# Designing a minibinder for a Pseudonocardiaceae short chain dehydrogenase

The target is a short chain dehydrogenase from Pseudonocardiaceae.

Target sequence: MAIRRALVLGGAGMLTGCAERLVAGGWHVVLPCRHYAPLAADHHTGNGKAIWVEVDWTRPQVLATKAARVLGAPADLLITWLPDDTLPPTLRAVEPLLAPGAPVVEAHAARDRWPTPLPNHPTHHVVLTPIGYAGRTRRPTPTEITEGILHATDRALAAVQ

Starting binder: MKAIYEFDNEGAKLINETIEAMEKKGIPLPRFKSKAEQYEYLAMIVSTPEGRKKLEEFHRKLQ

Backbone model:
Amino acid sequence: MAIRRALVLGGAGMLTGCAERLVAGGWHVVLPCRHYAPLAADHHTGNGKAIWVEVDWTRPQVLATKAARVLGAPADLLITWLPDDTLPPTLRAVEPLLAPGAPVVEAHAARDRWPTPLPNHPTHHVVLTPIGYAGRTRRPTPTEITEGILHATDRALAAVQ
Amino acid sequence: MKAIYEFDNEGAKLINETIEAMEKKGIPLPRFKSKAEQYEYLAMIVSTPEGRKKLEEFHRKLQ
């Protein structure tokens, strides 16, 4: 009866769908919120739950300290969707919170360079703005985002086995 | 048309190293409007086994 823990780091609620699906799957999910949500200190569905922590993305060590307190044990999964200037310092700050070999799923928009991965954690990258017909990309829908990230998550978790 | 590409750490490393090698050798990149477009194209390439293999061969030739 091992509790699986996920740290889900995305701006502006962009990863809410992923968090909801993980909670439905029995995960304990810790995710950031810039503003206190009046209805949700916790969200429970069956054995899963979600816990929001207040975040200031310019102070990733403070986020890491708060997340560590509510995780209660190392995280078995990290999912991120963060801007280029925010992602590297956040990864460094939260790396100590991760279980040994825990996979990382990094969602990205188009970038000038892909970030360097955490060397001790297998990382799956998900690009959210692909090239489309007629030279224009369309933006994926919220459902496509959730499904794409969770597909990569399933593959990442399977690879650790 | 696929909306999302995915690849592992080795794919990311291959993309970064290939672009760096091309820049060091002064190989022109005439087709892309931006570096972001170039990186996205290579992400599409490494997201498949066939594309990954071809890019590995190209990178090796850039030695």

All structures and effects described here are computed, and none has been confirmed by experiment.

## The helices and the strand

The binder's Asn9, in helix 1, rests on the target's Pro117 and hydrogen-bonds to His121, Thr123 and His125, while its Asn16 touches Arg113 and bonds to the Trp114 backbone. Would p.Asn9Leu + p.Asn16Leu make a stronger or a weaker candidate?

Far weaker, by prediction, with no reliable placement on the target. Leucine's side chain cannot hydrogen-bond, which may matter at either site.

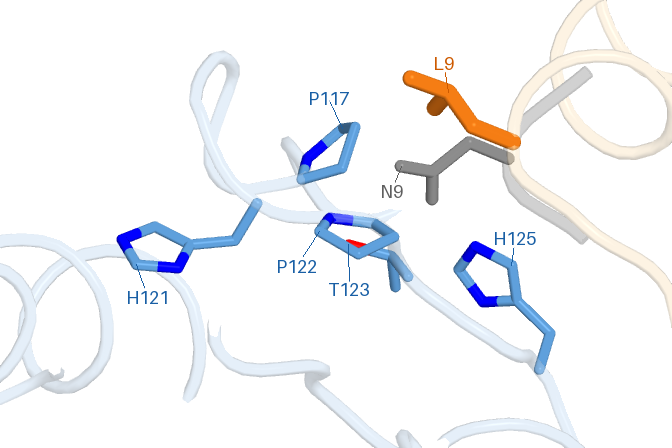
The p.Asn9Leu change near Pro117, Thr123 and His125, with the old side chain gray, the new one orange and target residues blue. Throughout, dashed lines are the polar contacts of just the one model drawn; some don't hold up in repeat predictions, and the text doesn't count them.

Phe7, on the binder's strand, lies against the target's Trp114, His125 and Val127. Glu40, in helix 2, meets the target's Pro130 and Ile131. Is the effect of p.Phe7Leu + p.Glu40Trp on affinity positive, negative or null?

Negative, as modelled, and the binding pose is uncertain. Losing the ring at 7 or adding bulk at 40 could be responsible.

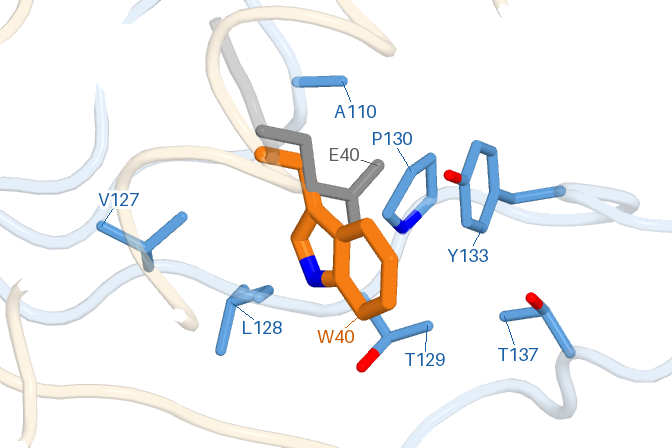
The p.Glu40Trp change near the target's Val127, Pro130 and Tyr133.

In the binder's helix 2, Ala36 only grazes target residues Ala110 to Asp112, and Glu40 touches Pro130 and bonds to the Ile131 backbone. Is binding preserved with p.Ala36Lys + p.Glu40Leu?

Preserved and improved, the prediction says, making this the best design so far. Lys36 reaches the target's Arg111 and Asp112, and Leu40 sits on Pro130. A positive charge near aspartate and a nonpolar group on proline are both plausible gains, though their shares are unknown.

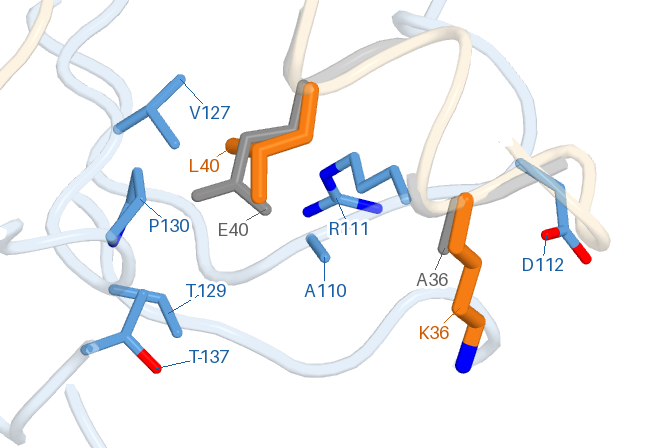
The p.Ala36Lys + p.Glu40Leu changes near the target's Arg111, Asp112 and Pro130.

Besides its ring contacts, the binder's Phe7 pairs backbones with the target's His125, while neighbouring Asp8 hardly reaches Thr123 and His125. Will the target be bound less tightly after p.Phe7Ile + p.Asp8Tyr?

Yes, much less tightly is the expectation, and no dependable pose emerges. Both variants that replace Phe7 fare poorly, hinting that its ring matters, but each carries another change.

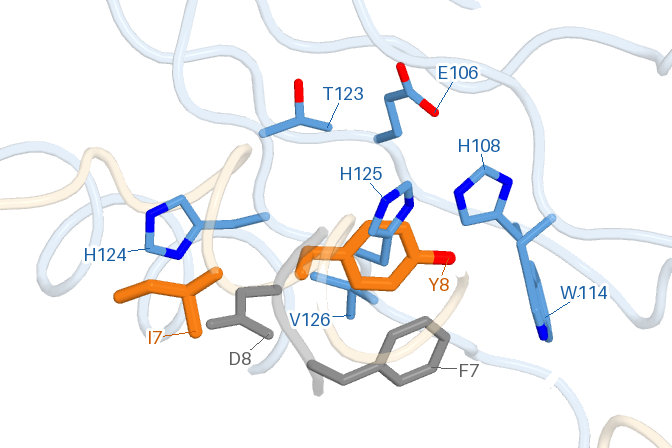
The p.Phe7Ile + p.Asp8Tyr variant laid onto the earlier design's pose, near the target's Trp114, Thr123 and His125.

The binder's Asp8 sits at the fringe of the interface, while Asn16 lies against the target's Arg113 and Trp114. Is p.Asp8Ser + p.Asn16His a gain, a loss or neutral for binding?

A predicted loss. Ser8 stays peripheral and His16 keeps asparagine's contacts, but the binder's Glu20 loses its salt bridge to Arg113. The larger histidine may disturb that pairing.

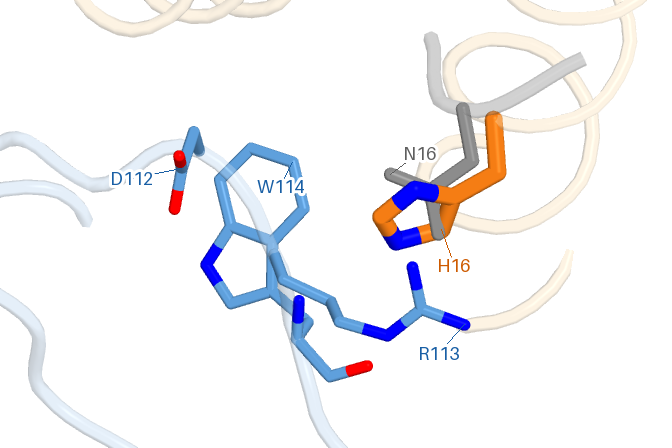
The p.Asn16His change beside the target's Asp112, Arg113 and Trp114.

In the best design so far, Asn9 touches the target's Pro117 and Thr123 and hydrogen-bonds to His125. What would you anticipate from p.Asn9Tyr alone?

A decline in predicted binding, with the binder's position left in doubt. This site probably accommodates a slim polar amide better than a bulky ring.

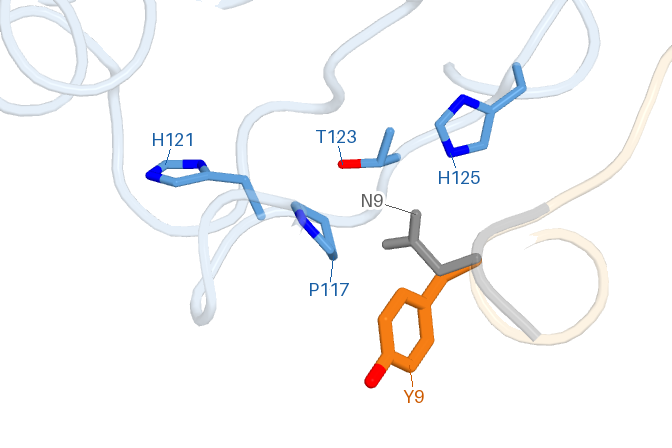
The p.Asn9Tyr change near the target's Pro117, Thr123 and His125.

The binder's Tyr39, in helix 2, covers the target's Asp112, Arg113 and Trp114 and bonds to the Asp112 backbone. Would p.Tyr39Glu be a stronger or a weaker candidate?

Much weaker, it seems, and the modelled complex is unreliable. Glutamate removes a broad aromatic surface and would bring negative charge near Asp112, both likely costs.

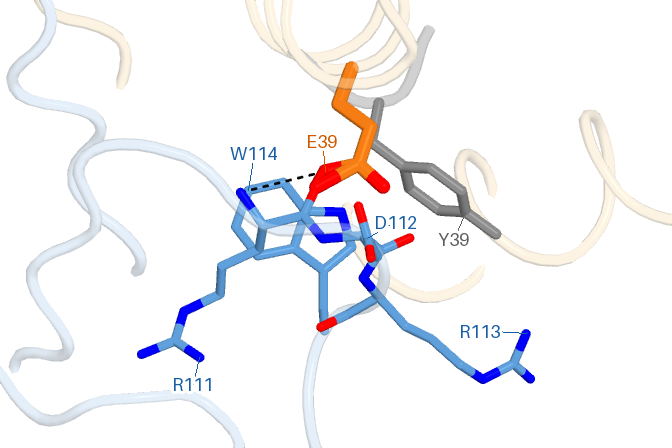
The p.Tyr39Glu change beside target residues Arg111 to Trp114.

## Along the strand pairing

Ile4, on the binder's strand, touches the target's Leu128 and Gly148, and Asn9 meets Pro117, Thr123 and His125. Is the effect of p.Ile4Met + p.Asn9Gln positive, negative or null?

Positive for predicted affinity, and both changes are carried forward. Met4 additionally reaches the target's Val126 and His151, apparently filling more of the space between strand and helix. Gln9 stays on Pro117 and trades the His125 bond for bonds to the Thr123 backbone.

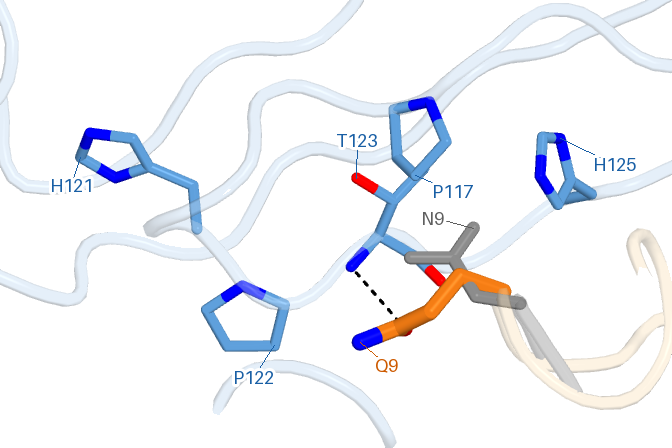
The p.Asn9Gln change near the target's Pro117, Thr123 and His125.

The binder's Tyr5 pairs backbones with the target's Val127 and leans on Thr129. Is binding preserved with p.Tyr5Ile?

Preserved and improved in the model, so this becomes the best design so far. Ile5 keeps the pairing but leaves Thr129. The binder's Met1 now touches the target's Arg136, and the Lys2 backbone bonds to Thr129 and Arg136, although a few contacts elsewhere lapse. Isoleucine favors strands, and its smaller size may let the N-terminus settle.

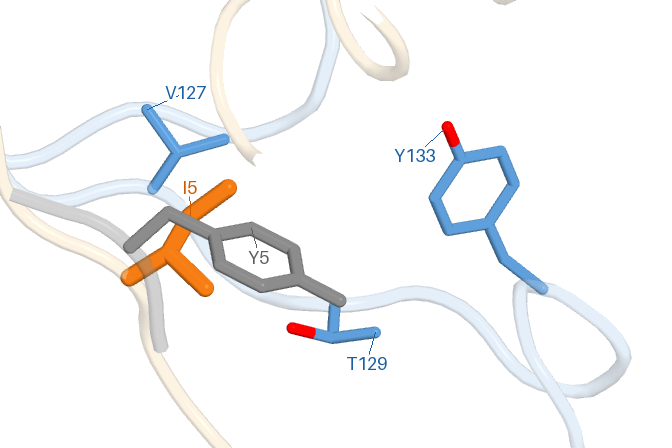
The p.Tyr5Ile change near the target's Val127, Thr129 and Tyr133.

## The target's 110–114 stretch and the binder's N-terminal end

The binder's Lys36 lies against the target's Ala110 and Arg111, its backbone bonded to Asp112. Will the target be bound less tightly after p.Lys36Ser?

Yes, less tightly, by prediction. Ser36 keeps these contacts and adds a hydrogen bond to Asp112, but elsewhere the binder loses links to Arg113, Tyr133 and Arg136. Lysine's length or charge may help seat the whole binder.

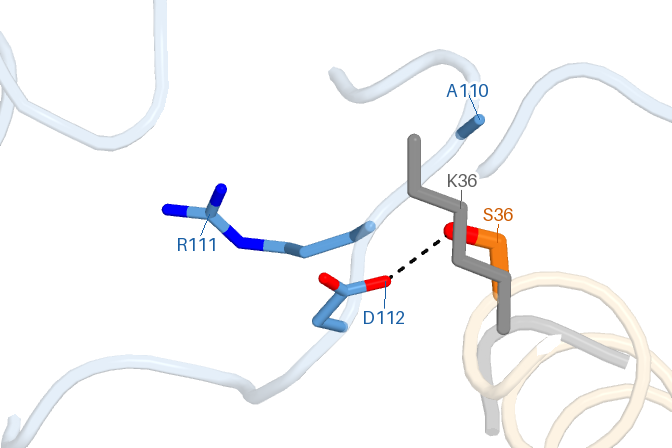
The p.Lys36Ser change beside the target's Ala110, Arg111 and Asp112.

Ala3, in the binder's N-terminal loop, bonds through its backbone to the target's Thr129 and nestles against Pro140 and Glu144. Lys36 adjoins the target's Asp112. Is p.Ala3Lys + p.Lys36Glu a gain, a loss or neutral?

A computed loss. Lys3 finds no lasting partner, the N-terminus lets go of Thr129 and Arg136, and Glu36 sits close to the like-charged Asp112. Poor fit at 3 and repulsion at 36 could both contribute.

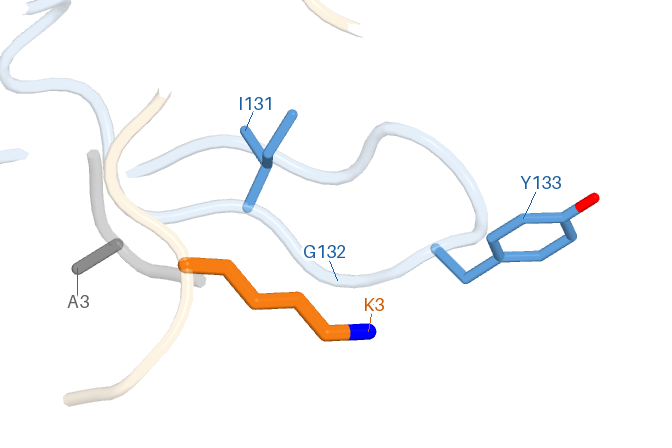
The p.Ala3Lys change, with the old binder laid onto the new pose, near the target's Ile131, Gly132 and Tyr133.

The binder's Met4 now contacts Val126, Val127 and Leu128 on the target's strand and Ile145, Gly148 and Ile149 on its helix. What would you anticipate from p.Met4Ile?

A decline in modelled binding. Ile4 retains only Leu128 and Gly148. This isolated reversal suggests that methionine's long, flexible chain fills the hydrophobic groove better than a short, branched one.

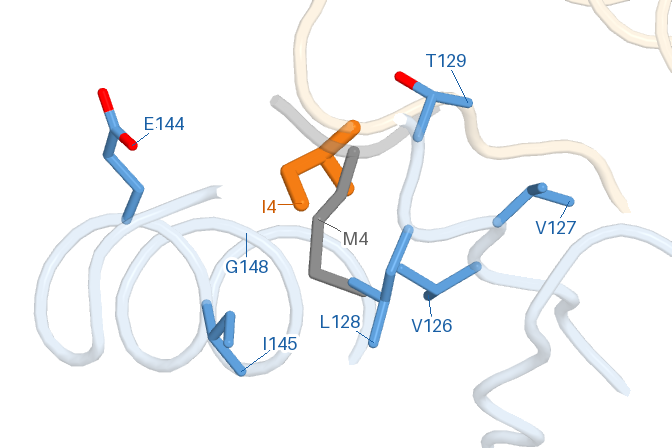
The p.Met4Ile change near the target's Val126, Leu128, Ile145 and Gly148.

The binder's Ala12, in helix 1, touches the target's Trp114, and Lys36 meets Ala110, Arg111 and Asp112. Would p.Ala12Trp + p.Lys36Leu be a stronger or a weaker candidate?

Far weaker, the prediction indicates. Trp12 spreads onto the target's Thr116, Pro117 and His125, but the binder's Asn16 loses Arg113 and Trp114, and Leu36 lacks the Asp112 bond. The large ring may wedge helix 1 away, though losing lysine could also matter.

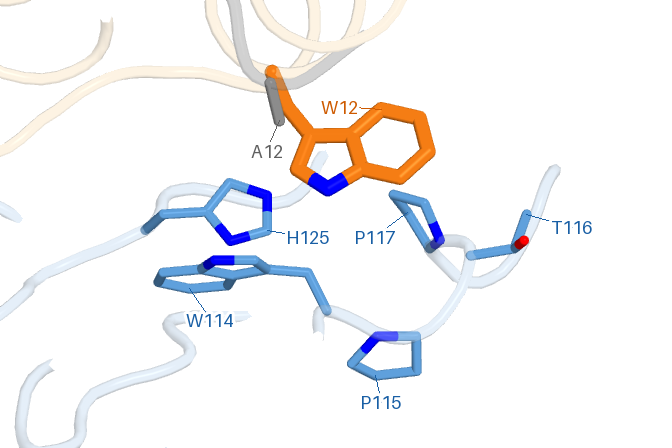
The p.Ala12Trp change near the target's Trp114, Thr116, Pro117 and His125.

Phe32, in a binder loop, just brushes the target's Tyr133, while Tyr39 covers Asp112 to Trp114. Is the effect of p.Phe32Trp + p.Tyr39Trp positive, negative or null?

Strongly negative for predicted affinity. Trp32 makes no consistent contact. Trp39 keeps Trp114 but shifts from Asp112 and Arg113 to Arg111 and Val127, so an aromatic ring alone may not suffice if its shape differs.

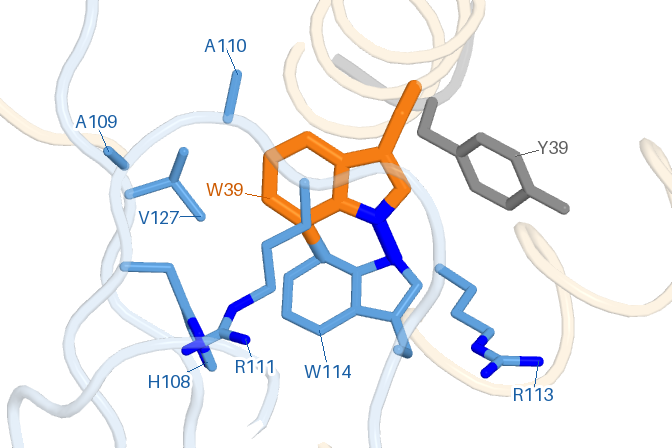
The p.Tyr39Trp change near the target's Arg111, Trp114 and Val127.

The methyl group of the binder's Ala3 sits by the target's Pro140 and Glu144, and its backbone bonds to Thr129. Is binding preserved with p.Ala3Gly?

Yes, essentially preserved as modelled, and the best design so far keeps alanine. Gly3 holds the backbone pairing with Thr129 and gives up the packing, while the binder's Met1 moves from Arg136 to Gly148 and His151. This end seems able to settle in more than one way.

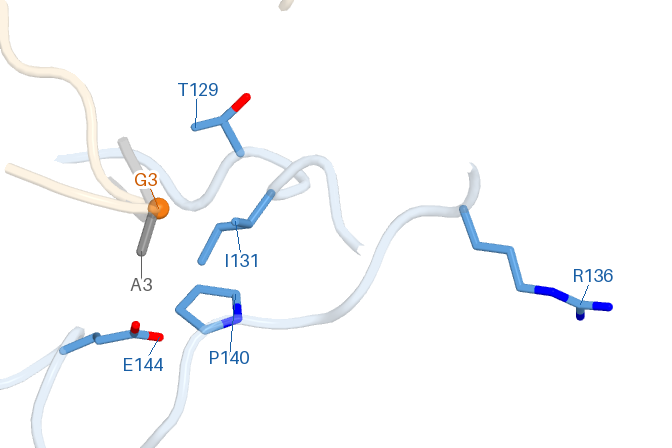
The p.Ala3Gly change near the target's Thr129, Pro140 and Glu144.

## The start of helix 1

The binder's Gln9 touches the target's Pro117 and Thr123, its side chain bonded to the Thr123 backbone. Leu40 rests on the target's Pro130 and Tyr133. Will the target be bound less tightly after p.Gln9Tyr + p.Leu40Ile?

Yes, far less tightly, according to the model. Tyr9 keeps Pro117 and the backbone pairing but loses the side-chain bond, and Ile40 moves to Ala110. This echoes tyrosine's earlier showing at 9, though either change may contribute.

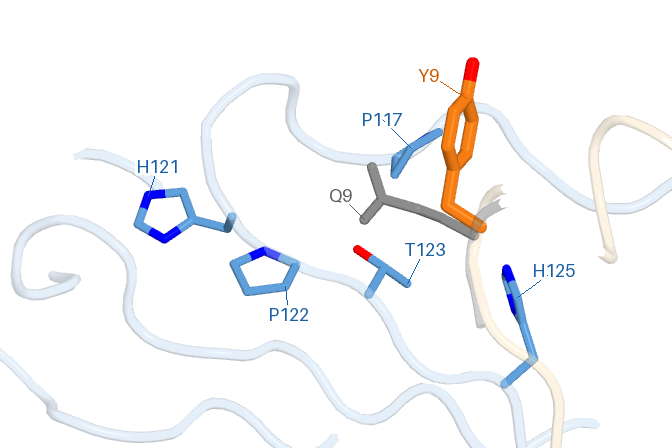
The p.Gln9Tyr change near the target's Pro117, His121 and Thr123.

The binder's Met1 lies on the target's Gly135 and Arg136, and Gln9 bonds to Thr123. Is p.Met1Pro + p.Gln9Ile a gain, a loss or neutral?

A large predicted loss. Pro1 touches Ile131 instead, and the binder's Lys2 releases Arg136. Ile9 stays on Pro117 but cannot replace the amide's hydrogen bond, one likely part of the cost.

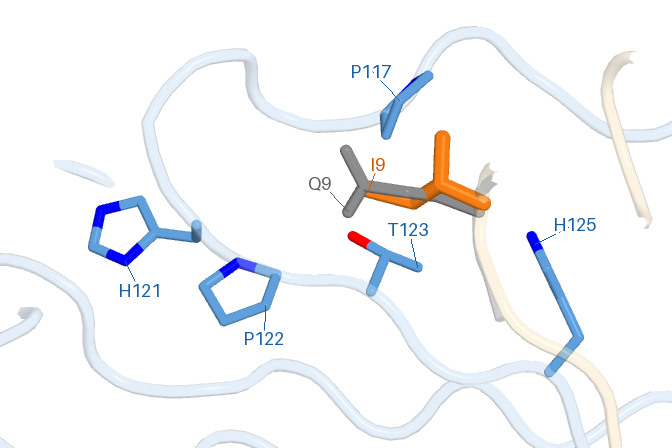
The p.Gln9Ile change near the target's Pro117, Thr123 and His125.

The binder's Gln9 reaches the target's Thr123 backbone, and Tyr39 lies across Asp112, Arg113 and Trp114. What would you anticipate from the conservative pair p.Gln9Asn + p.Tyr39Phe?

A steep decline in expected binding. Asn9 bonds to His125 in place of its side-chain link to Thr123, Phe39 packs as tyrosine does, and the binder loses links to Arg136 and His151. Glutamine's reach or tyrosine's hydroxyl may matter, but the contacts do not explain so large a drop.

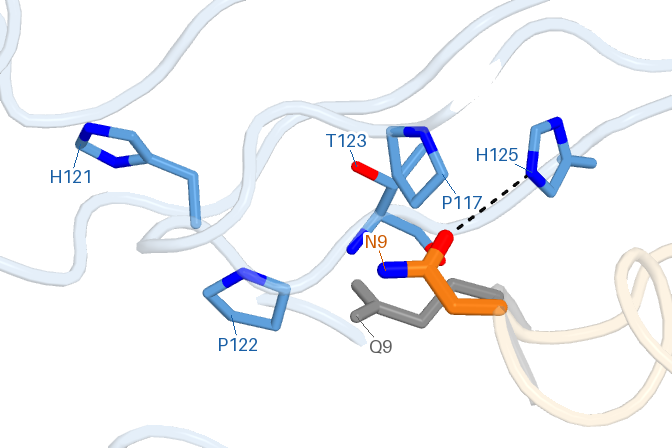
The p.Gln9Asn change near the target's Pro117, Thr123 and His125.

## The interface as a whole

The best design overall carries p.Ile4Met + p.Tyr5Ile + p.Asn9Gln + p.Ala36Lys + p.Glu40Leu. It is predicted to bind far better than the starting binder, with a confidently modelled interface.

Final binder: MKAMIEFDQEGAKLINETIEAMEKKGIPLPRFKSKKEQYLYLAMIVSTPEGRKKLEEFHRKLQ

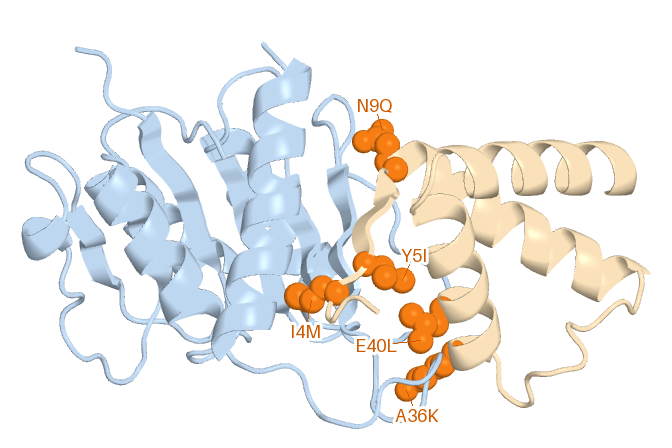
The final complex, with the target pale blue, the binder pale orange and side chains that differ from the start as orange spheres.

The predictions favor a binder strand that pairs with the target from Thr123 to Thr129. It does best with methionine at 4, filling the groove between Leu128 and Ile145, and isoleucine rather than tyrosine at 5. Position 3 accepts alanine or glycine. The binder's Glu6, never varied, bonds to the target's His151 and Arg155.

Around the target's Trp114, the predictions favor keeping the binder's Phe7, small Ala12, Asn16 and Tyr39, with Glu20 pairing with Arg113. Position 9 appears to need an amide, with glutamine in the best design. Lysine suits 36, near the target's Asp112, and leucine suits 40, against Pro130 and Tyr133. Several of these preferences rest on paired changes and remain tentative.

The predictions argue against acidic residues near the target's Asp112, aromatic or hydrophobic side chains at binder position 9, and tryptophan at 12, 39 or 40, where extra bulk may displace contacts that already fit.